# Fitting a minibinder to a tryptophan-lined site with a polar cluster

This site poses a mixed chemical problem. Tryptophans, a tyrosine and a methionine offer greasy surfaces on loops, while the helices contribute a polar cluster of histidines and a glutamate. A binder has to cover the first kind of surface without leaving the second buried and unpaired.

The target is a Streptomyces protein annotated as containing a mycothiol-dependent maleylpyruvate isomerase metal-binding domain, and the binder has 63 residues. All structures here are predicted, and the binding outcomes are computed from them rather than measured.

Target sequence: MTLSWHELVTAATDSATALLEKSEGDWSRPAGTLEWSCQQTVSHLSQAVTGYAGLLIAQPKDRYITLMTHIDAGAPADAKAEGIRIAGRMLAGVVRETSPEARAWHPWGTSDVAGFSAMAVTELLLHSRDIALTFGLDWEPSDELCAPVLERIFPGAPTGHGAAETLLWSTGRGDLPGLERPAGWRWYGDVR

Starting binder: MTRKEELLKIAEEIAEQYKKDFLGSDSNIKKVYVEVFSKSEDNAAVAVVLEDEDGEEYINFLE

Backbone model:
Amino acid sequence: MTLSWHELVTAATDSATALLEKSEGDWSRPAGTLEWSCQQTVSHLSQAVTGYAGLLIAQPKDRYITLMTHIDAGAPADAKAEGIRIAGRMLAGVVRETSPEARAWHPWGTSDVAGFSAMAVTELLLHSRDIALTFGLDWEPSDELCAPVLERIFPGAPTGHGAAETLLWSTGRGDLPGLERPAGWRWYGDVR
Amino acid sequence: MTRKEELLKIAEEIAEQYKKDFLGSDSNIKKVYVEVFSKSEDNAAVAVVLEDEDGEEYINFLE
């Protein structure tokens, strides 16, 4: 019953795409509680996900990739969502075909297929949610998608709570009973 | 090191890579810079931004 990383990336992509397709309104507004706009957020999401695919393909030791992506600000919501679907499905394919022994540079330390996949799932679920919240769509990611992410890239996350609410807390987006939100958050994709 | 300081260090390294890769080349990229969206030293958002000839942004927020 455990989903593989490429299946988790696919499920997160489908969730993100579904939310973005329903997102109607002024994309210049801030995404959720972020200080950056919905448009900046969706463009960043395309780069983050495509970037992870590029990192797994090129496997650089000491640099990021030279490929940059952009979601056209003038595109309608369904075309923006299509762009994210493209990035997410490309990443899922790369994840499926890439050896678990592969290593690539990441700003927080050298990472692997599982690390990049977990970071991608986080980006897809949370940034699509950020945008969706601005447009009045009340949505939370499933515990099934969030639990493997927490295990891989948030090893110090609190226990005893639902995985989705723990991931939201771990990324500064939500509360947990009896705990203050972290002043700053970070993830741990590096291979240990 | 604060979260802001960590993000700035990484962002400047990436920005320097992009300056070498794109500025003074055949690309249409005219600017590469780091932008800080900061509420405090402990709650910062940092981006590497590339701007093309038409003012379009290619943006990568560090998280």

## Round 1: positions 14, 39 and 61

The mutant carries leucine in place of both Ile14 and Lys39, and arginine in place of Phe61; predicted binding is diminished. The complex cannot be modelled reliably. In the starting design, Ile14 touches target Trp105, Lys39 pairs with target Glu35, and Phe61 rests against target Trp36, Gln40 and His44. A charge in that aromatic niche may be costly, but no mutation is tested alone.

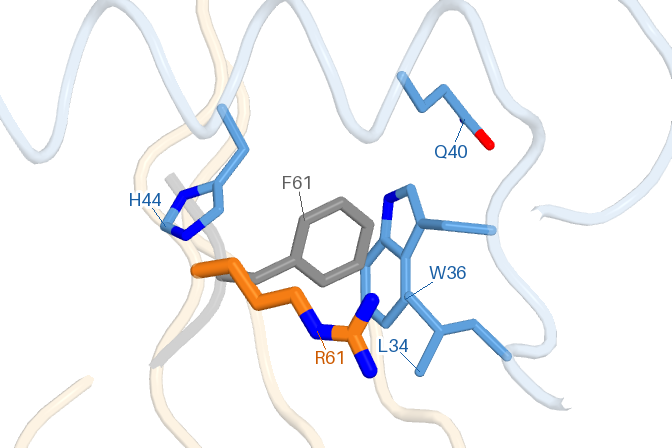
Arginine in place of Phe61 near target Trp36, Gln40 and His44, with the old side chain gray, the new one orange and target residues blue. Here and below, any dashes link polar atoms that lie close in one sampled model; some don't hold up in repeat predictions, and the text doesn't count them.

## Round 2: positions 39 and 58

The consequence of tyrosine in place of Lys39 and serine in place of Tyr58 is weakened predicted binding. No dependable binding mode emerges. Tyrosine cannot keep the salt bridge to target Glu35, and serine is probably too small to cover target Met68, Thr69 and His70 as Tyr58 does.

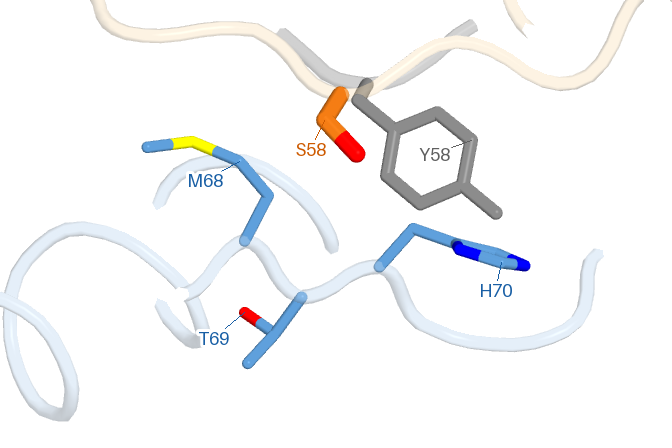
Serine in place of Tyr58, beside target Met68, Thr69 and His70.

## Round 3: positions 6 and 39

With glycine in place of Glu6 and glutamine in place of Lys39, predicted affinity falls. The binder's placement is uncertain. The mutations remove the charges that pair with target Arg186 and Glu35, and glycine may also loosen the binder's helix. The starting design remains the current lead.

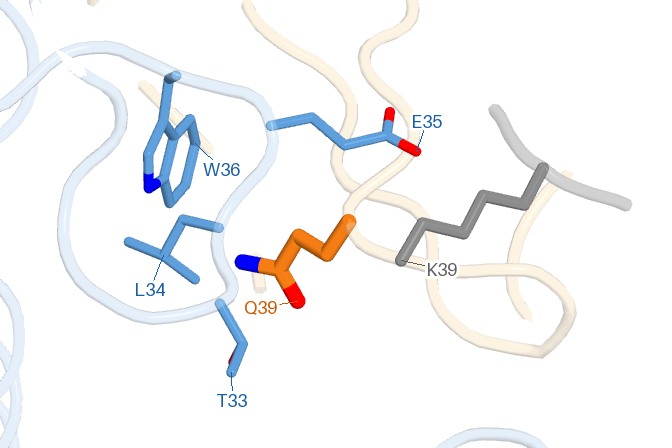
Glutamine in place of Lys39, overlaid on the earlier design's pose near target Glu35 and Trp36.

## Round 4: positions 18 and 42

The pairing of histidine in place of Tyr18 and glutamate in place of Asp42 is predicted to outperform the current lead. Tyr18 lies against target Tyr64 and Met68, which histidine only grazes. Asp42 shares a backbone hydrogen bond with target Gly184, whereas glutamate just brushes that loop. Binder Ile59 picks up target Ser43, but the contacts do not really explain the gain. Both mutations carry forward.

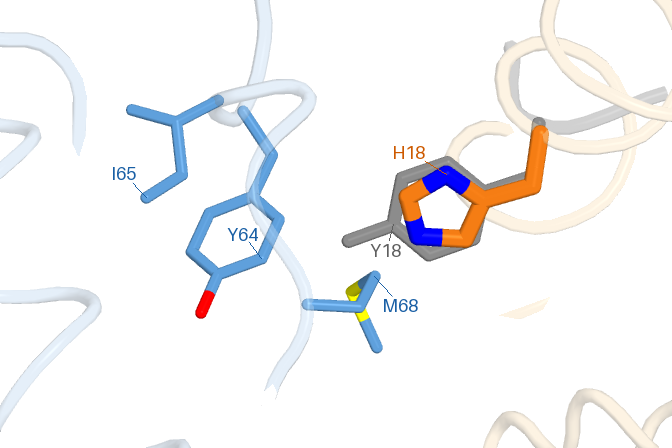
Histidine in place of Tyr18, with target Tyr64, Ile65 and Met68.

## Round 5: position 7

Isoleucine in place of Leu7 on the binder sends modelled binding down against the current lead. Both isomers contact target Trp108, but binder Lys39 and Ile59 lose their packing against target Glu35 and Ser43, respectively. Isoleucine branches closer to the backbone, which may suit this helix less well. Leu7 stays.

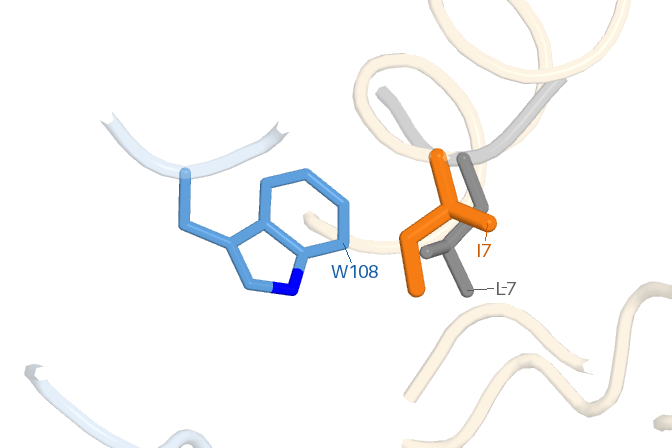
Isoleucine in place of Leu7, next to target Trp108.

## Round 6: position 3

This mutant has alanine in place of Arg3, and computed binding is diminished. Arginine reaches from the helix to target Trp108 and Arg186 and hydrogen-bonds to the backbone of target Trp185. Alanine makes no lasting contact. That reach apparently outweighs any repulsion from target Arg186, and Arg3 is retained.

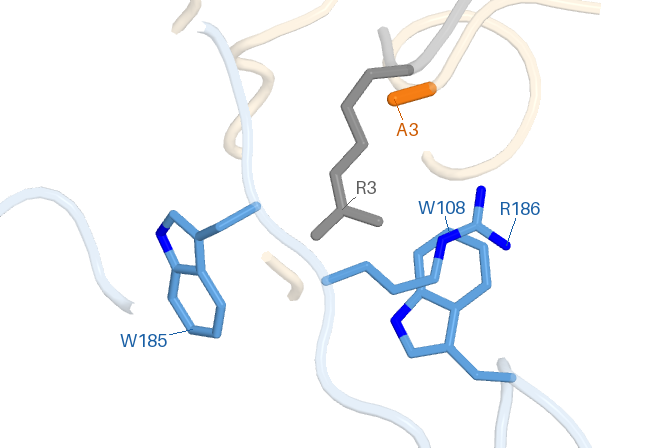
Alanine in place of Arg3, with target Trp108, Trp185 and Arg186.

## Round 7: position 63

Histidine in place of Glu63 results in strengthened predicted binding. In the current lead, this terminal glutamate simply leans on target Trp185. Histidine keeps that contact, adds target Trp187, hydrogen-bonds to target His44, Glu123 and His127, and makes a backbone hydrogen bond with target Trp108.

An imidazole can both donate and accept hydrogen bonds, so it probably suits this cluster better than a second carboxylate near target Glu123. His63 joins the current lead.

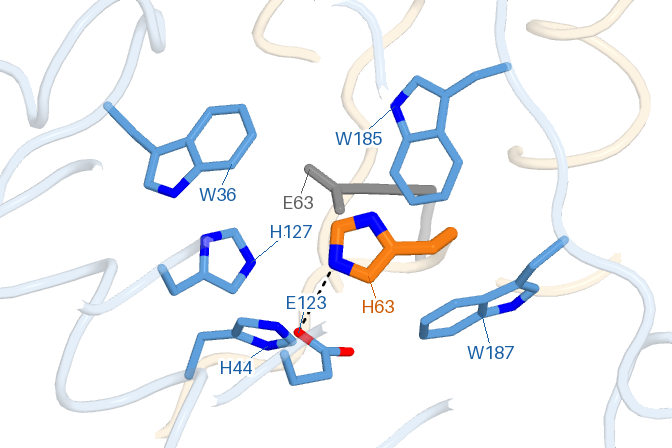
Histidine in place of Glu63, among target His44, Glu123, His127, Trp185 and Trp187.

## Round 8: positions 14, 22 and 61

With phenylalanine in place of Ile14, histidine in place of Phe22 and glycine in place of Phe61, expected affinity falls sharply. Phe14 keeps target Trp105 and adds Pro107, but His22 only skims target Met68, where Phe22 sits firmly. Gly61 retains the backbone hydrogen bond to target His44 while giving up the ring packing against target Trp36 and His44. Lost hydrophobic contact is a likely cause, though the blame cannot be apportioned. None is kept.

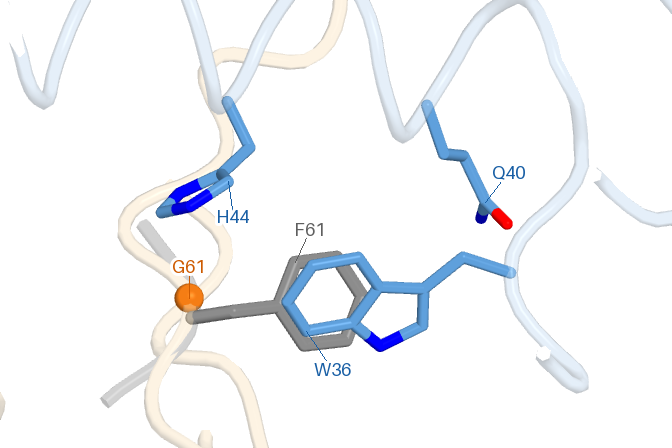
Glycine in place of Phe61, facing target Trp36, Gln40 and His44.

## Round 9: position 10

The variant with lysine in place of Ile10 outperforms the current lead in predicted binding. Lysine preserves the packing against target Pro107 and Trp108 and adds a hydrogen bond to the Pro107 backbone. Binder Asn60 also gains one to target His44. Lysine's carbon chain seems to stand in for isoleucine while its amine finds a polar partner. Lys10 carries forward.

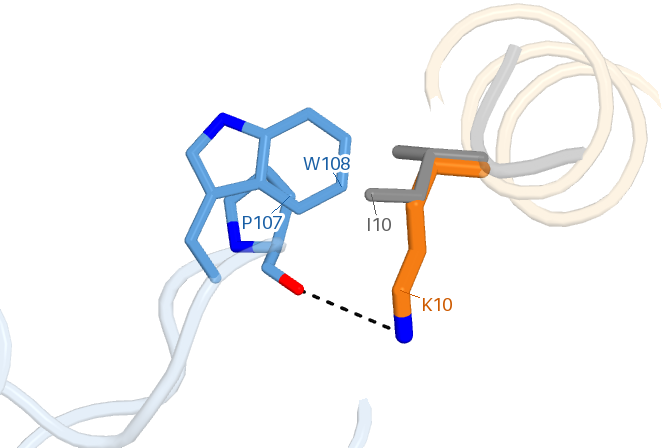
Lysine in place of Ile10, alongside target Pro107 and Trp108.

## Round 10: position 57

Lysine in place of Glu57 brings computed binding down relative to the current lead. Neither side chain does more than brush the target around Ser43 and His70, so local contacts offer little explanation. Elsewhere, binder Glu6, Gln17 and Lys39 lose packing, perhaps through a shift in the binder's seating. Glu57 stays.

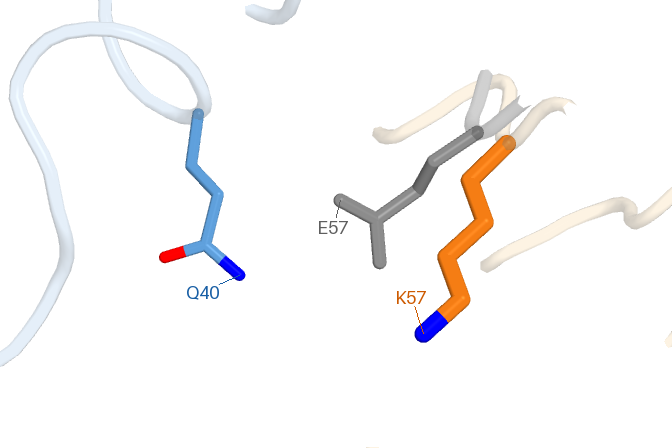
Lysine in place of Glu57, shown with target Gln40.

## Round 11: positions 3, 10 and 63

The mutant combines leucine in place of Arg3 with glutamate in place of both Lys10 and His63; predicted binding is greatly diminished. Position 3 trades target Arg186 for Trp108. Glu10 loses target Trp108 and the hydrogen bond to the Pro107 backbone. Glu63 still bonds to target His127, but gives up Trp187 and puts negative charge beside Glu123. The result fits the preferences seen in rounds 7 and 9, and the set is dropped.

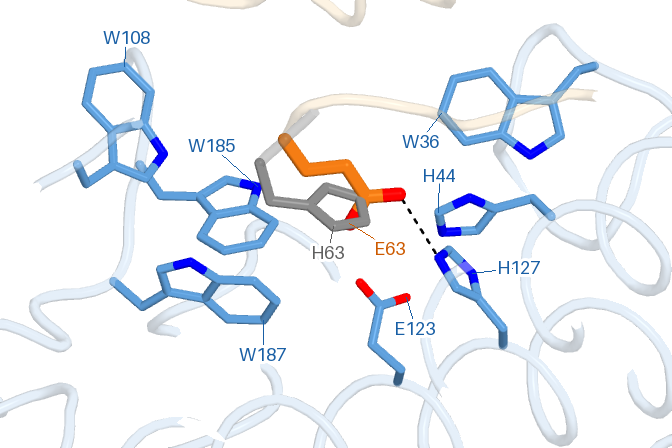
Glutamate in place of His63, amid target Trp108, Glu123, His127, Trp185 and Trp187.

## Round 12: positions 6, 17 and 22

Tryptophan in place of Glu6, glycine in place of Gln17 and alanine in place of Phe22 lead to severely weakened predicted binding. There is no trustworthy model of this complex. In the current lead, Glu6 pairs with target Arg186, Gln17 hydrogen-bonds to the backbone of target Tyr64 and Ile65, and Phe22 covers target Met68. Changing all three plausibly loosens the helix's hold along its length, and none carries forward.

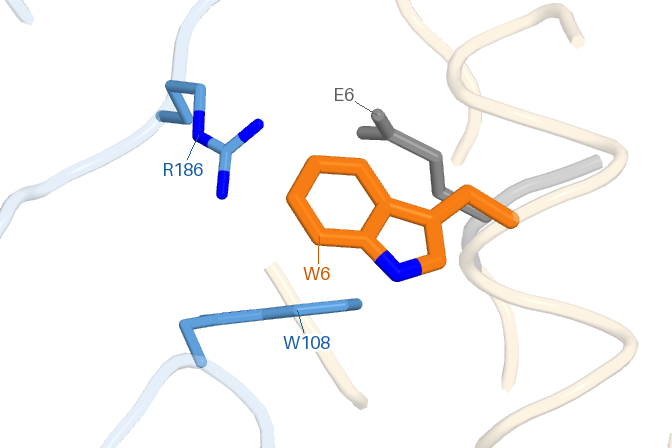
Tryptophan in place of Glu6, superimposed on the earlier design's pose by target Trp108 and Arg186.

## Round 13: position 22

With serine in place of Phe22, modelled affinity falls steeply. The contact with target Met68 disappears, as do binder Asn60's hydrogen bonds to target His44 and Tyr64. Methionine packs well against aromatic rings, and a small hydroxyl side chain offers no equivalent surface. This single mutation suggests that Phe22, which stays, is a major anchor.

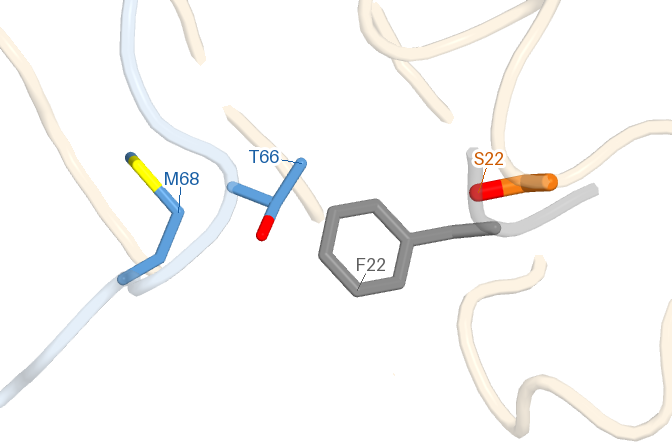
Serine in place of Phe22, opposite target Thr66 and Met68.

## Round 14: positions 57 and 61

The set with tyrosine in place of both Glu57 and Phe61 is predicted to underperform the current lead by a wide margin. Tyr57 remains peripheral, and Tyr61 keeps phenylalanine's contacts with target Trp36 and His44. Binder Asn60 loses its hydrogen bond to target His44, and binder Gln17 its packing against target Tyr64. These changes hardly explain so large a drop. The hydroxyl at position 61 may be poorly accommodated, but either mutation could be responsible, and both are discarded.

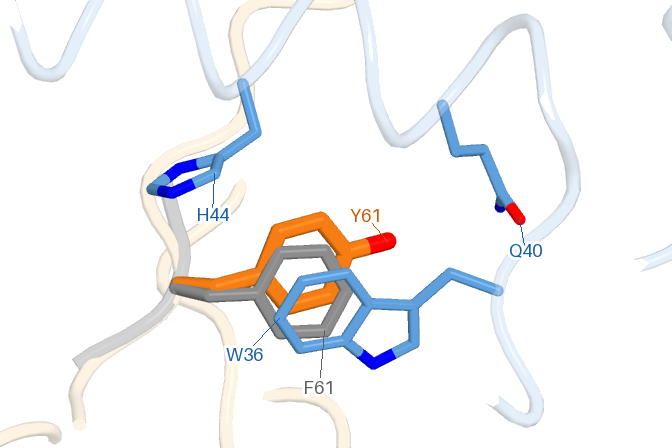
Tyrosine in place of Phe61, against target Trp36, Gln40 and His44.

## Round 15: position 63

Phenylalanine in place of His63 on the binder takes predicted binding down from the current lead. The new ring still meets target Trp185 and Trp187 and adds Trp36, but cannot hydrogen-bond to target Glu123 or His127. Binder Lys39 also lets go of target Glu35. Aromatic packing alone seems not to replace histidine's polar contacts, so His63 remains.

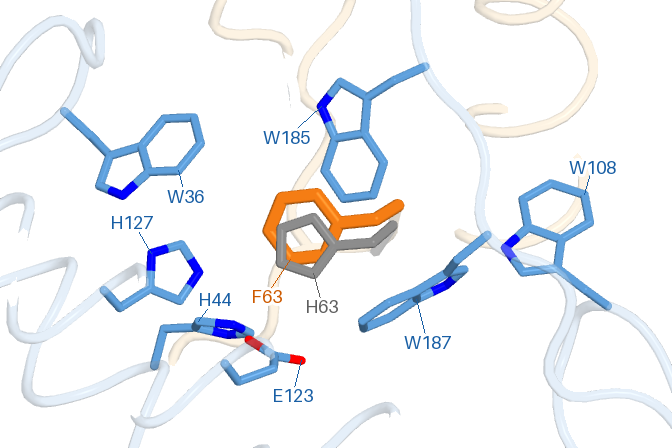
Phenylalanine in place of His63, with target Trp36, Glu123, His127, Trp185 and Trp187.

## Round 16: positions 9, 45 and 56

This mutant has glutamate in place of Lys9, serine in place of Ala45 and asparagine in place of Glu56; predicted binding is enhanced. Position 9 has no persistent target contact either way, and Ser45 touches target Trp36 just as alanine does. Asn56 removes a negative charge near target Asp72 and settles against target His70. Relief of repulsion is a reasonable guess, though no mutation is isolated. The gain comes despite losing the salt bridge between binder Lys39 and target Glu35, and all three mutations are kept.

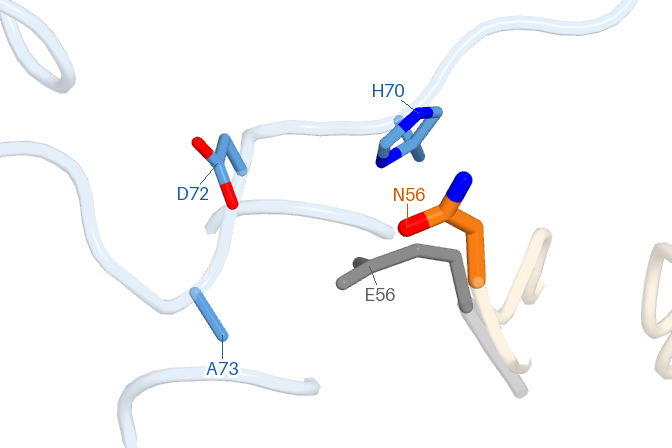
Asparagine in place of Glu56, near target His70, Asp72 and Ala73.

## The resulting design

The best design overall comes from round 16 and carries Glu9, Lys10, His18, Glu42, Ser45, Asn56 and His63. Its predicted binding is far better than the starting design's, and its interface is modelled with confidence.

Final binder: MTRKEELLEKAEEIAEQHKKDFLGSDSNIKKVYVEVFSKSEENASVAVVLEDEDGNEYINFLH

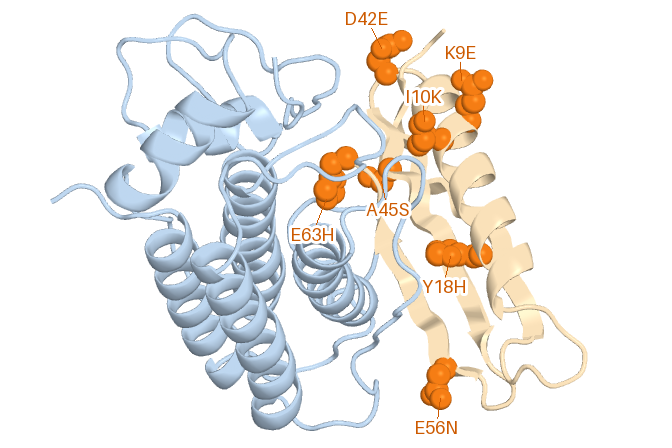
The whole final complex, with the target pale blue, the binder pale orange and side chains that differ from the start as orange spheres.

## What this target wants

The predictions favor histidine at binder position 63, where it hydrogen-bonds to target Glu123 and His127 while packing against target Trp185 and Trp187. They also favor a hydrophobic ring at position 22, over target Met68. Binder Phe61, against target Trp36 and His44, and binder Tyr58, across target Met68 to His70, look worth keeping, although that evidence comes from combined mutations.

Along the binder's helix, the preferred residues are arginine at 3, beside target Arg186, and leucine at 7 and lysine at 10, against the loop bearing target Trp108. A neutral polar side chain at 56 may suit the neighborhood of target Asp72.

The predictions argue against shrinking the aromatic anchors, putting glutamate or phenylalanine at 63, or swapping Glu57 for lysine. Even conservative mutations deserve checking, since isoleucine at 7 keeps its target partner yet lowers predicted binding.